# Designing a minibinder for S-adenosylmethionine decarboxylase proenzyme

The starting design is a 65-residue minibinder whose first two helices rest against a largely helical patch of its target, the S-adenosylmethionine decarboxylase proenzyme from Comamonadaceae. All structures and binding outcomes here are computed, not measured.

Target: MRGLHLTADLYQCRCEGRWLTDAQQLGQFARQAAEAVGLVVEREMAHVDASGGAMAALLLAGSHVCLHTWPQERGVTVDVCLAHAQDDFSAKARGLMFALVQRFQPEWTEQRSLDRGDGE

Starting design: GGIVMNINGVKDPEEQAKAMLKEMLKDAENVMKFILKNAIEDGDKETEKKAREILEMVQKLMAQQ

The binder's second helix lays Val31, Phe34 and Ile35 on a mostly nonpolar surface, flanked by salt bridges from Asp27 to target Lys92 and from Asp42 to target Arg103. Each round makes replacements in the parent sequence, the best binder design so far.

## Round 1

Q: Leucine goes in place of Met20, leucine in place of Phe34 and glutamine in place of Asn38. Met20 touches target Asp87, Phe34 nestles among target Phe29, Gln32, Ala33, Ala36 and Ala99, and Asn38 grazes target Phe29 and Arg103. How does binding compare?

A: It is predicted to be far weaker, with no reliable pose. Leucine may underfill the aromatic ring's site.

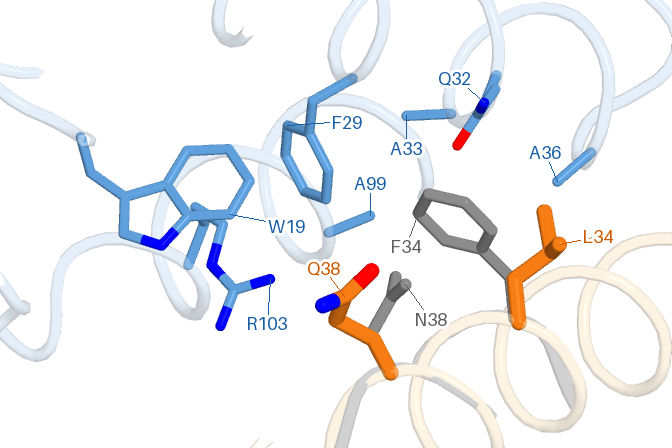
Leucine in place of Phe34 and glutamine in place of Asn38, overlaid on the parent's pose near target Phe29 and Arg103, with old side chains gray, new ones orange and target residues blue. Throughout, dashed lines are the polar contacts of just the one model drawn; some don't hold up in repeat predictions, and the text doesn't count them.

## Round 2

Q: Valine goes in place of Phe34, asparagine in place of Ile35 and asparagine in place of Asp44. Beside Phe34's site, Ile35 contacts target Phe98, Ala99 and Gln102, while Asp44 brushes target Gln105. Tighter or looser?

A: Far looser, by prediction, and the binder's placement is uncertain. Lost hydrophobic surface is a likely cause.

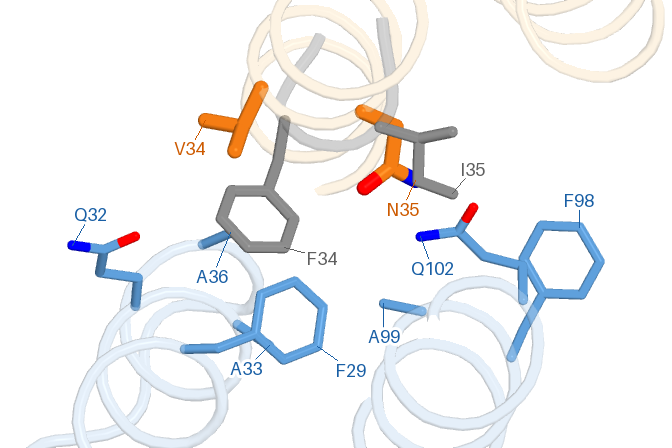
Valine in place of Phe34 and asparagine in place of Ile35, overlaid on the parent's pose near target Phe29 and Phe98.

## Round 3

Q: Isoleucine goes in place of Glu23, glutamate in place of Asp27 and asparagine in place of Phe34. Both original acids lie near the like-charged target Asp88, and Phe34 meets target Phe29. Does this enhance or reduce affinity?

A: It is expected to reduce it greatly. No dependable pose emerges, perhaps because a small amide suits Phe34's nonpolar site poorly.

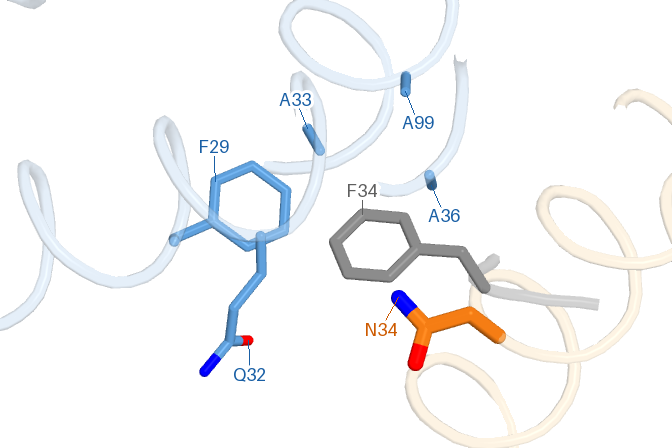
Asparagine in place of Phe34, overlaid on the parent's pose near target Phe29 and Ala33.

## Round 4

Q: Asparagine goes in place of Met24, tyrosine in place of Asp27 and isoleucine in place of Met32. Met24 rests on target Ala91, Asp27 pairs with target Lys92, and Met32 skims target Phe98. Does the variant hold on more tightly?

A: Seemingly not; its predicted grip loosens. Without a trustworthy pose, contacts cannot explain why.

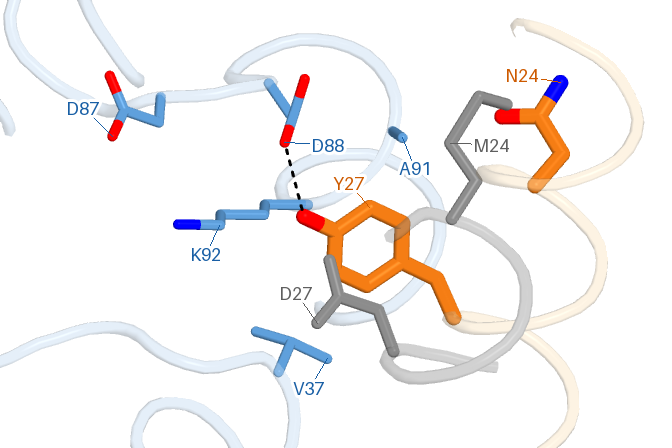
Tyrosine in place of Asp27 and asparagine in place of Met24, near target Ala91 and Lys92.

## Round 5

Q: Isoleucine goes in place of Asp27, alanine in place of Val31 and isoleucine in place of Phe34. The originals meet the target at Lys92, Gly95 and the Phe29 patch, respectively. How does the variant bind?

A: More weakly, the model suggests, with no settled placement. Smaller side chains at 31 and 34 may leave gaps, and isoleucine cannot form a salt bridge.

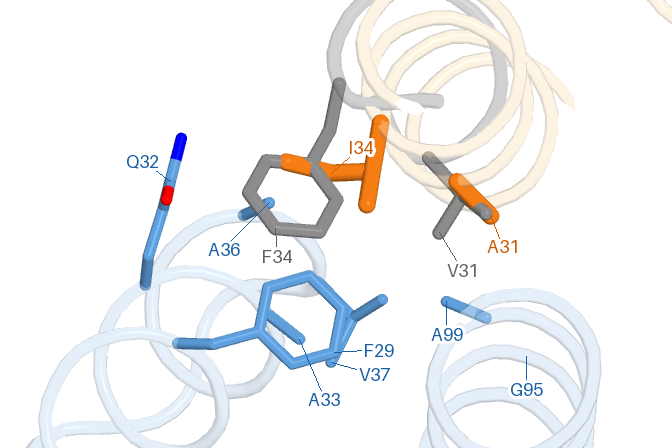
Isoleucine in place of Phe34 and alanine in place of Val31, near target Phe29 and Gly95.

## Round 6

Q: Tyrosine goes in place of Met24, arginine in place of Asp27 and glutamine in place of Ile35. Their respective target partners include Ala91, Lys92 and Phe98. Is this a tighter or looser binder?

A: Looser, as computed, and its pose is unclear. Arginine may repel target Lys92, while glutamine makes a hydrophobic contact polar.

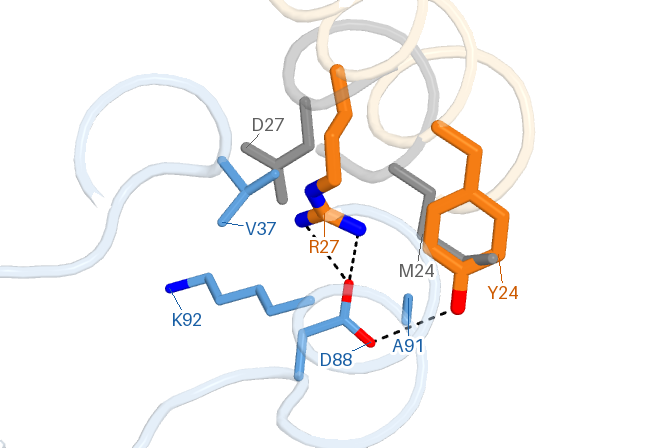
Arginine in place of Asp27 and tyrosine in place of Met24, near target Ala91 and Lys92.

## Round 7

Q: Tyrosine goes in place of Met5, glutamine in place of Met24 and tyrosine in place of Asp27. Met5 has no lasting contact, Met24 touches target Ala91, and Asp27 pairs with target Lys92. Is this affinity-enhancing or affinity-reducing?

A: It is expected to be strongly enhancing, and this becomes the parent sequence. The pose shifts. Tyr5 lies against target Phe98, Val101 and Gln111, and Gln24 against target Arg94 and Gly95. Tyr27 contacts target Val37, Asp88, Ala91 and Lys92, hydrogen-bonding to Asp88. Binder Ile3 and Ile7 also reach target Phe98, Ile7's backbone bonds to target Gln102, and Met20 leaves target Asp87.

Broader nonpolar coverage and less repulsion near target Asp88 probably help. Tyr27 also appears in round 4, so it does not guarantee a gain.

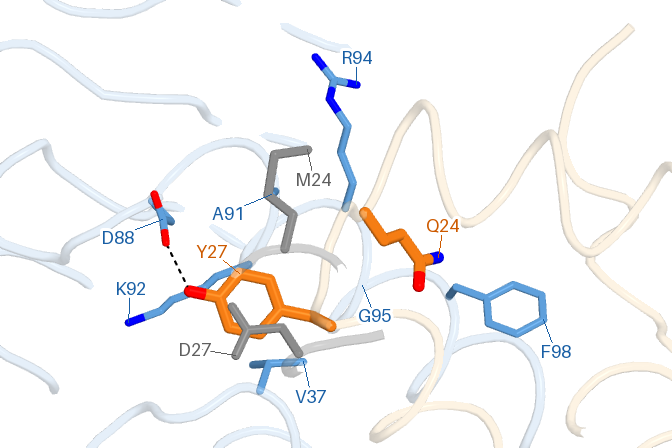
Tyrosine in place of Asp27 and glutamine in place of Met24, near target Asp88, Lys92 and Arg94.

## Round 8

Q: Arginine goes in place of Gln24, glutamate in place of Lys26 and valine in place of Ile35. Gln24 meets target Arg94, Lys26 forms a salt bridge with target Asp88, and Ile35 touches target Phe98. Does the hold tighten?

A: Seemingly not; the modelled grip loosens greatly, leaving no reliable pose. Both new charges may face like charges, and valine offers less packing surface.

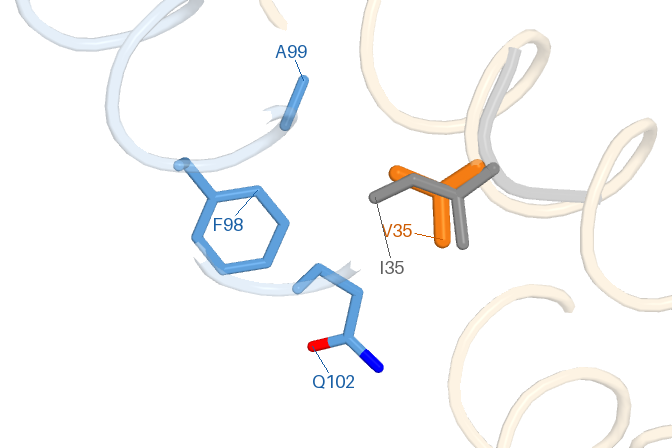
Valine in place of Ile35, near target Phe98 and Gln102.

## Round 9

Q: Methionine goes in place of Ile3, isoleucine in place of Gln16 and methionine in place of Ile35. Both original isoleucines press against target Phe98, which Gln16 only grazes. How does binding compare?

A: It is predicted to be far weaker, with uncertain placement. Flexible methionines may fit that ring less well than branched isoleucines.

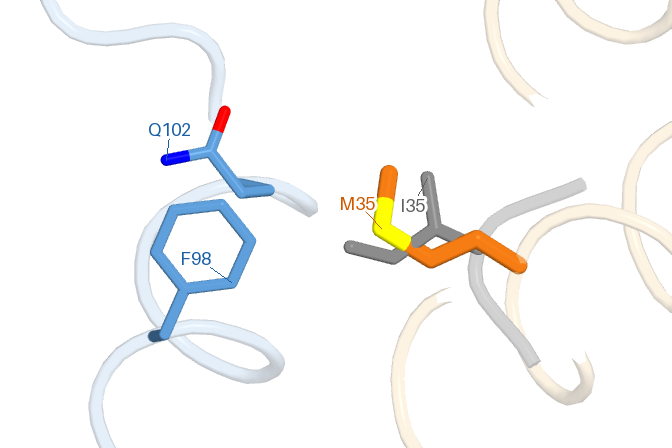
Methionine in place of Ile35, near target Phe98 and Gln102.

## Round 10

Q: Histidine goes in place of Lys26, serine in place of Tyr27 and threonine in place of Phe34. Lys26 and Tyr27 engage target Asp88, and Phe34 covers the target's Phe29 patch. Tighter or looser?

A: Far looser in the prediction, with no convincing pose. Losing both aromatic rings probably removes substantial packing.

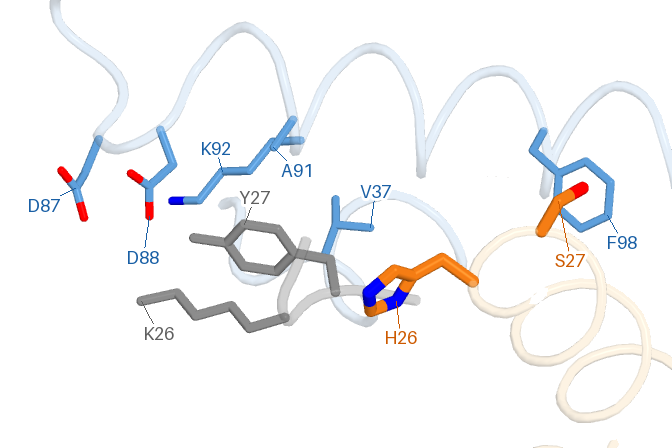
Serine in place of Tyr27 and histidine in place of Lys26, overlaid on the parent's pose near target Asp88 and Lys92.

## Round 11

Q: Leucine goes in place of Met20, glycine in place of Leu25 and threonine in place of Asn38. Met20 now touches target Phe98, Leu25 meets target Ala91, and Asn38 brushes target Phe29 and Arg103. Does this enhance or reduce affinity?

A: It is expected to enhance it, making this the parent sequence. Leu20 and Thr38 keep their predecessors' contacts, while Gly25 makes no steady one. Binder Glu23 gains target Arg94, and Lys26 loses its salt bridge. Glycine may ease the turn between helices, though its effect is not isolated.

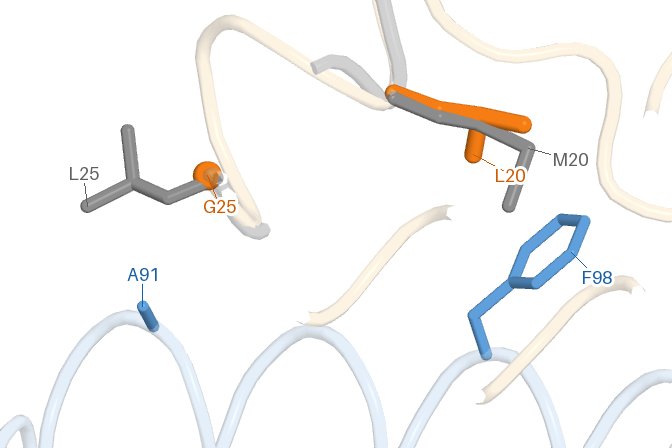
Leucine in place of Met20 and glycine in place of Leu25, near target Ala91 and Phe98.

## Round 12

Q: Arginine goes in place of Gln16, arginine in place of Gln24 and histidine in place of Asp42. Gln16 skims target Phe98, Gln24 rests on target Arg94 and Gly95, and Asp42 pairs with target Arg103. Does the variant grip harder?

A: Seemingly not; its computed grip loosens sharply. Arg24 hydrogen-bonds to the backbone of target Arg94, and His42 engages target Arg18 and Trp19. Losing the salt bridge, along with the packing of binder Ile3 and Glu23, may outweigh these gains.

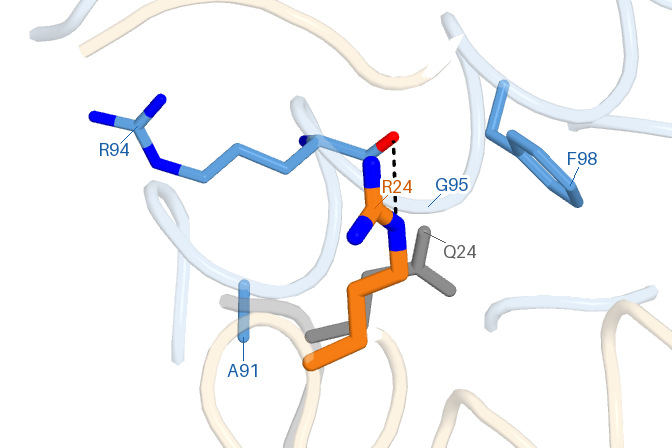
Arginine in place of Gln24, near target Arg94 and Gly95.

## Round 13

Q: Glutamine goes in place of Tyr5, histidine in place of Leu20 and asparagine in place of Gln24. Tyr5 and Leu20 share target Phe98, and Gln24 meets target Arg94. How does the variant bind?

A: About as the parent sequence does, by prediction, so the parent stays. Gln5 still touches target Phe98 and Val101, hydrogen-bonding to target Gln111 and Phe98's backbone. His20 also retains target Phe98, while Asn24 makes only glancing contact. Preserved packing may explain the tolerance.

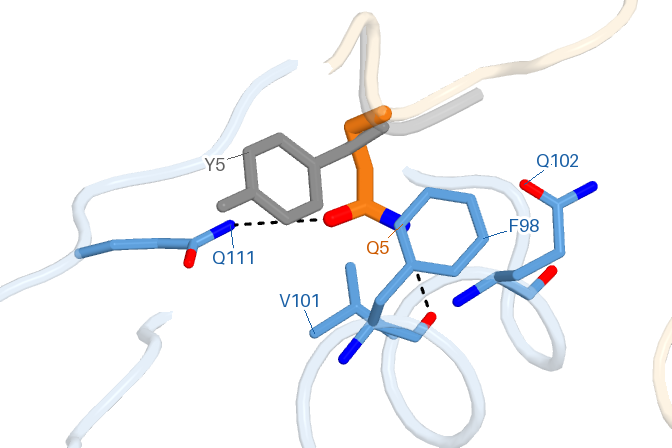
Glutamine in place of Tyr5, near target Phe98, Val101 and Gln111.

## Round 14

Q: Histidine goes in place of Tyr27, asparagine in place of Thr38 and lysine in place of Glu46. Tyr27 bonds to target Asp88, Thr38 grazes target Phe29, and Glu46 has no steady partner. Tighter or looser?

A: Neither; predicted affinity roughly matches, and the parent stays. His27 loses target Val37 but keeps the hydrogen bond and packing against target Ala91 and Lys92, suggesting that another polar ring can serve.

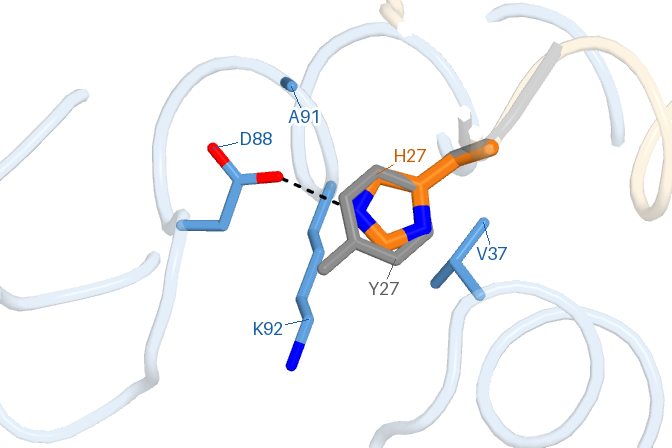
Histidine in place of Tyr27, near target Asp88 and Lys92.

## Round 15

Q: Valine goes in place of Pro13, leucine in place of Ala28 and lysine in place of Glu46. None of the originals steadily contacts the target. Is this enhancing or reducing?

A: It is expected to reduce affinity greatly. Leu28 brushes target Phe98, and although some contacts form elsewhere, binder Ile3, Glu23 and Gln24 lose packing. Lys46 is tolerated in round 14, so the other replacements may be disturbing the binder's shape.

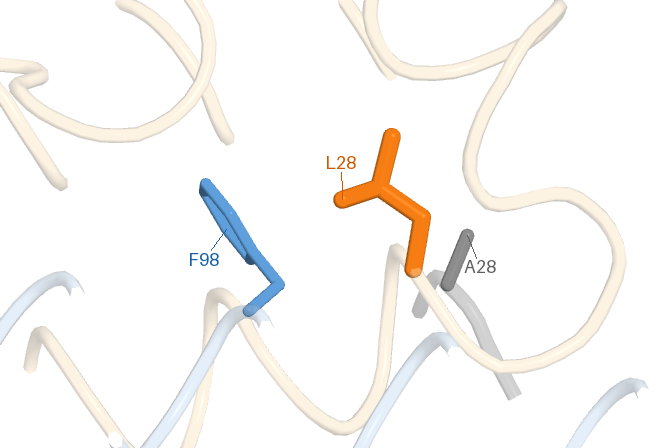
Leucine in place of Ala28, near target Phe98.

## Round 16

Q: Serine goes in place of Asn6, valine in place of Glu23 and tyrosine in place of Asn30. Asn6 skims target Gln102, Glu23 touches target Arg94, and Asn30 hydrogen-bonds to target Ala36's backbone. Does the hold tighten?

A: Seemingly not; the modelled grip stays similar, and the parent remains. Ser6 and Val23 keep those contacts, while Tyr30 loses the hydrogen bond, which appears dispensable.

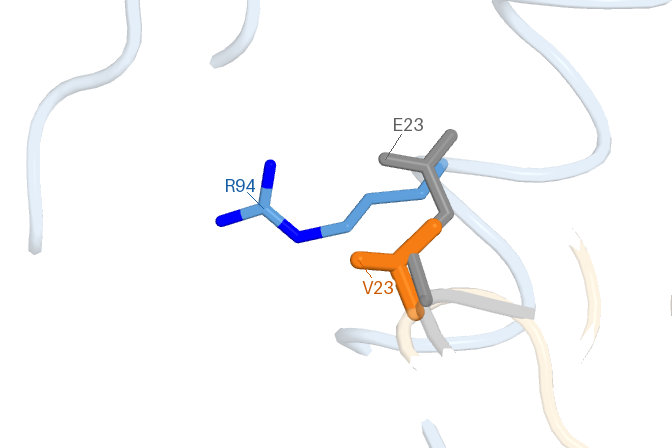
Valine in place of Glu23, near target Arg94.

## Round 17

Q: Lysine goes in place of Gly9, glutamine in place of Glu41 and lysine in place of Arg52. None of the originals has a lasting target contact. How does binding compare?

A: It is predicted to be about the same, so the parent stays. Lys9 gains a salt bridge to target Glu107, perhaps too exposed to water to add much.

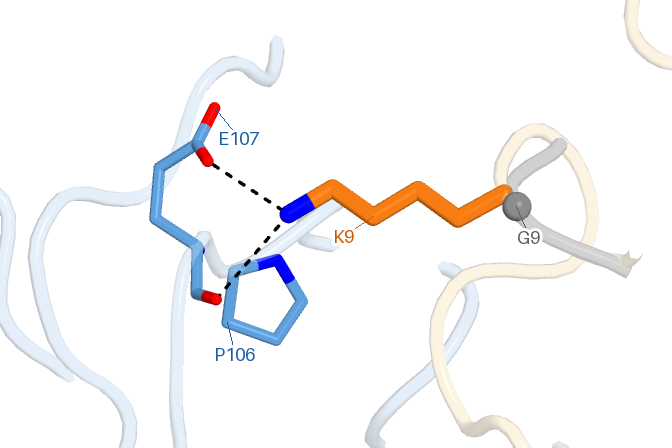
Lysine in place of Gly9, near target Pro106 and Glu107.

## Round 18

Q: Tyrosine goes in place of Leu20, lysine in place of Gln24 and alanine in place of Ile35. Leu20 and Ile35 contact target Phe98, and Gln24 meets target Arg94 and Gly95. Tighter or looser?

A: Far looser, as computed. Tyr20 and Lys24 both touch target Phe98, but Ala35 loses steady contact. That gap, or Lys24's positive charge beside target Arg94, may be responsible.

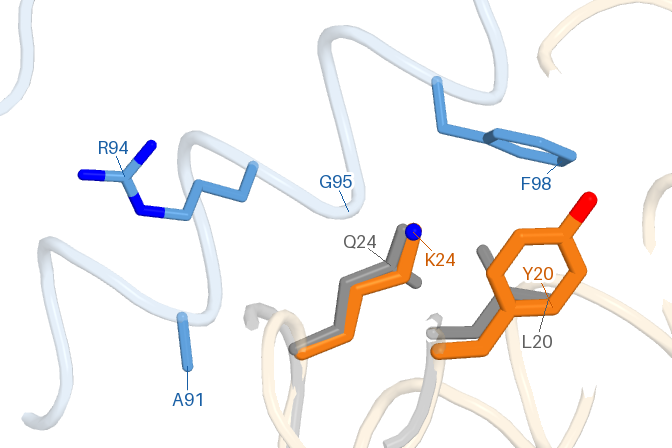
Lysine in place of Gln24 and tyrosine in place of Leu20, near target Arg94 and Phe98.

## What the target wants

The best design comes from round 11, carries round 7's replacements too, and is predicted to bind far more tightly than the start.

Final design: GGIVYNINGVKDPEEQAKALLKEQGKYAENVMKFILKTAIEDGDKETEKKAREILEMVQKLMAQQ

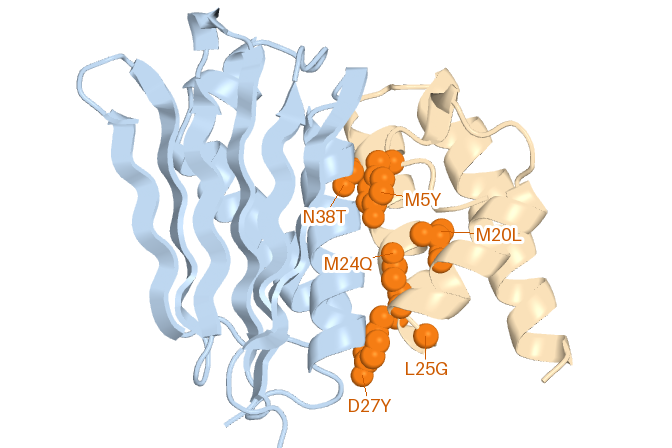
The final complex, with the target pale blue, the binder pale orange and side chains that differ from the start as orange spheres.

Because replacements come in groups, preferences at single positions are inferences. The predictions favor binder Phe34 on the target's Phe29 patch, with nonpolar Ile3, Ile7, Leu20, Val31 and Ile35 around target Phe98, though histidine is tolerated at 20. They favor side chains that both pack and hydrogen-bond at binder positions 5 (tyrosine or glutamine) and 27 (tyrosine or histidine), a neutral amide at 24, and Asp42 opposite target Arg103.

In the binder, they argue against shrinking Phe34, replacing Ile35, putting positive charge at 24 or adding bulk at 28.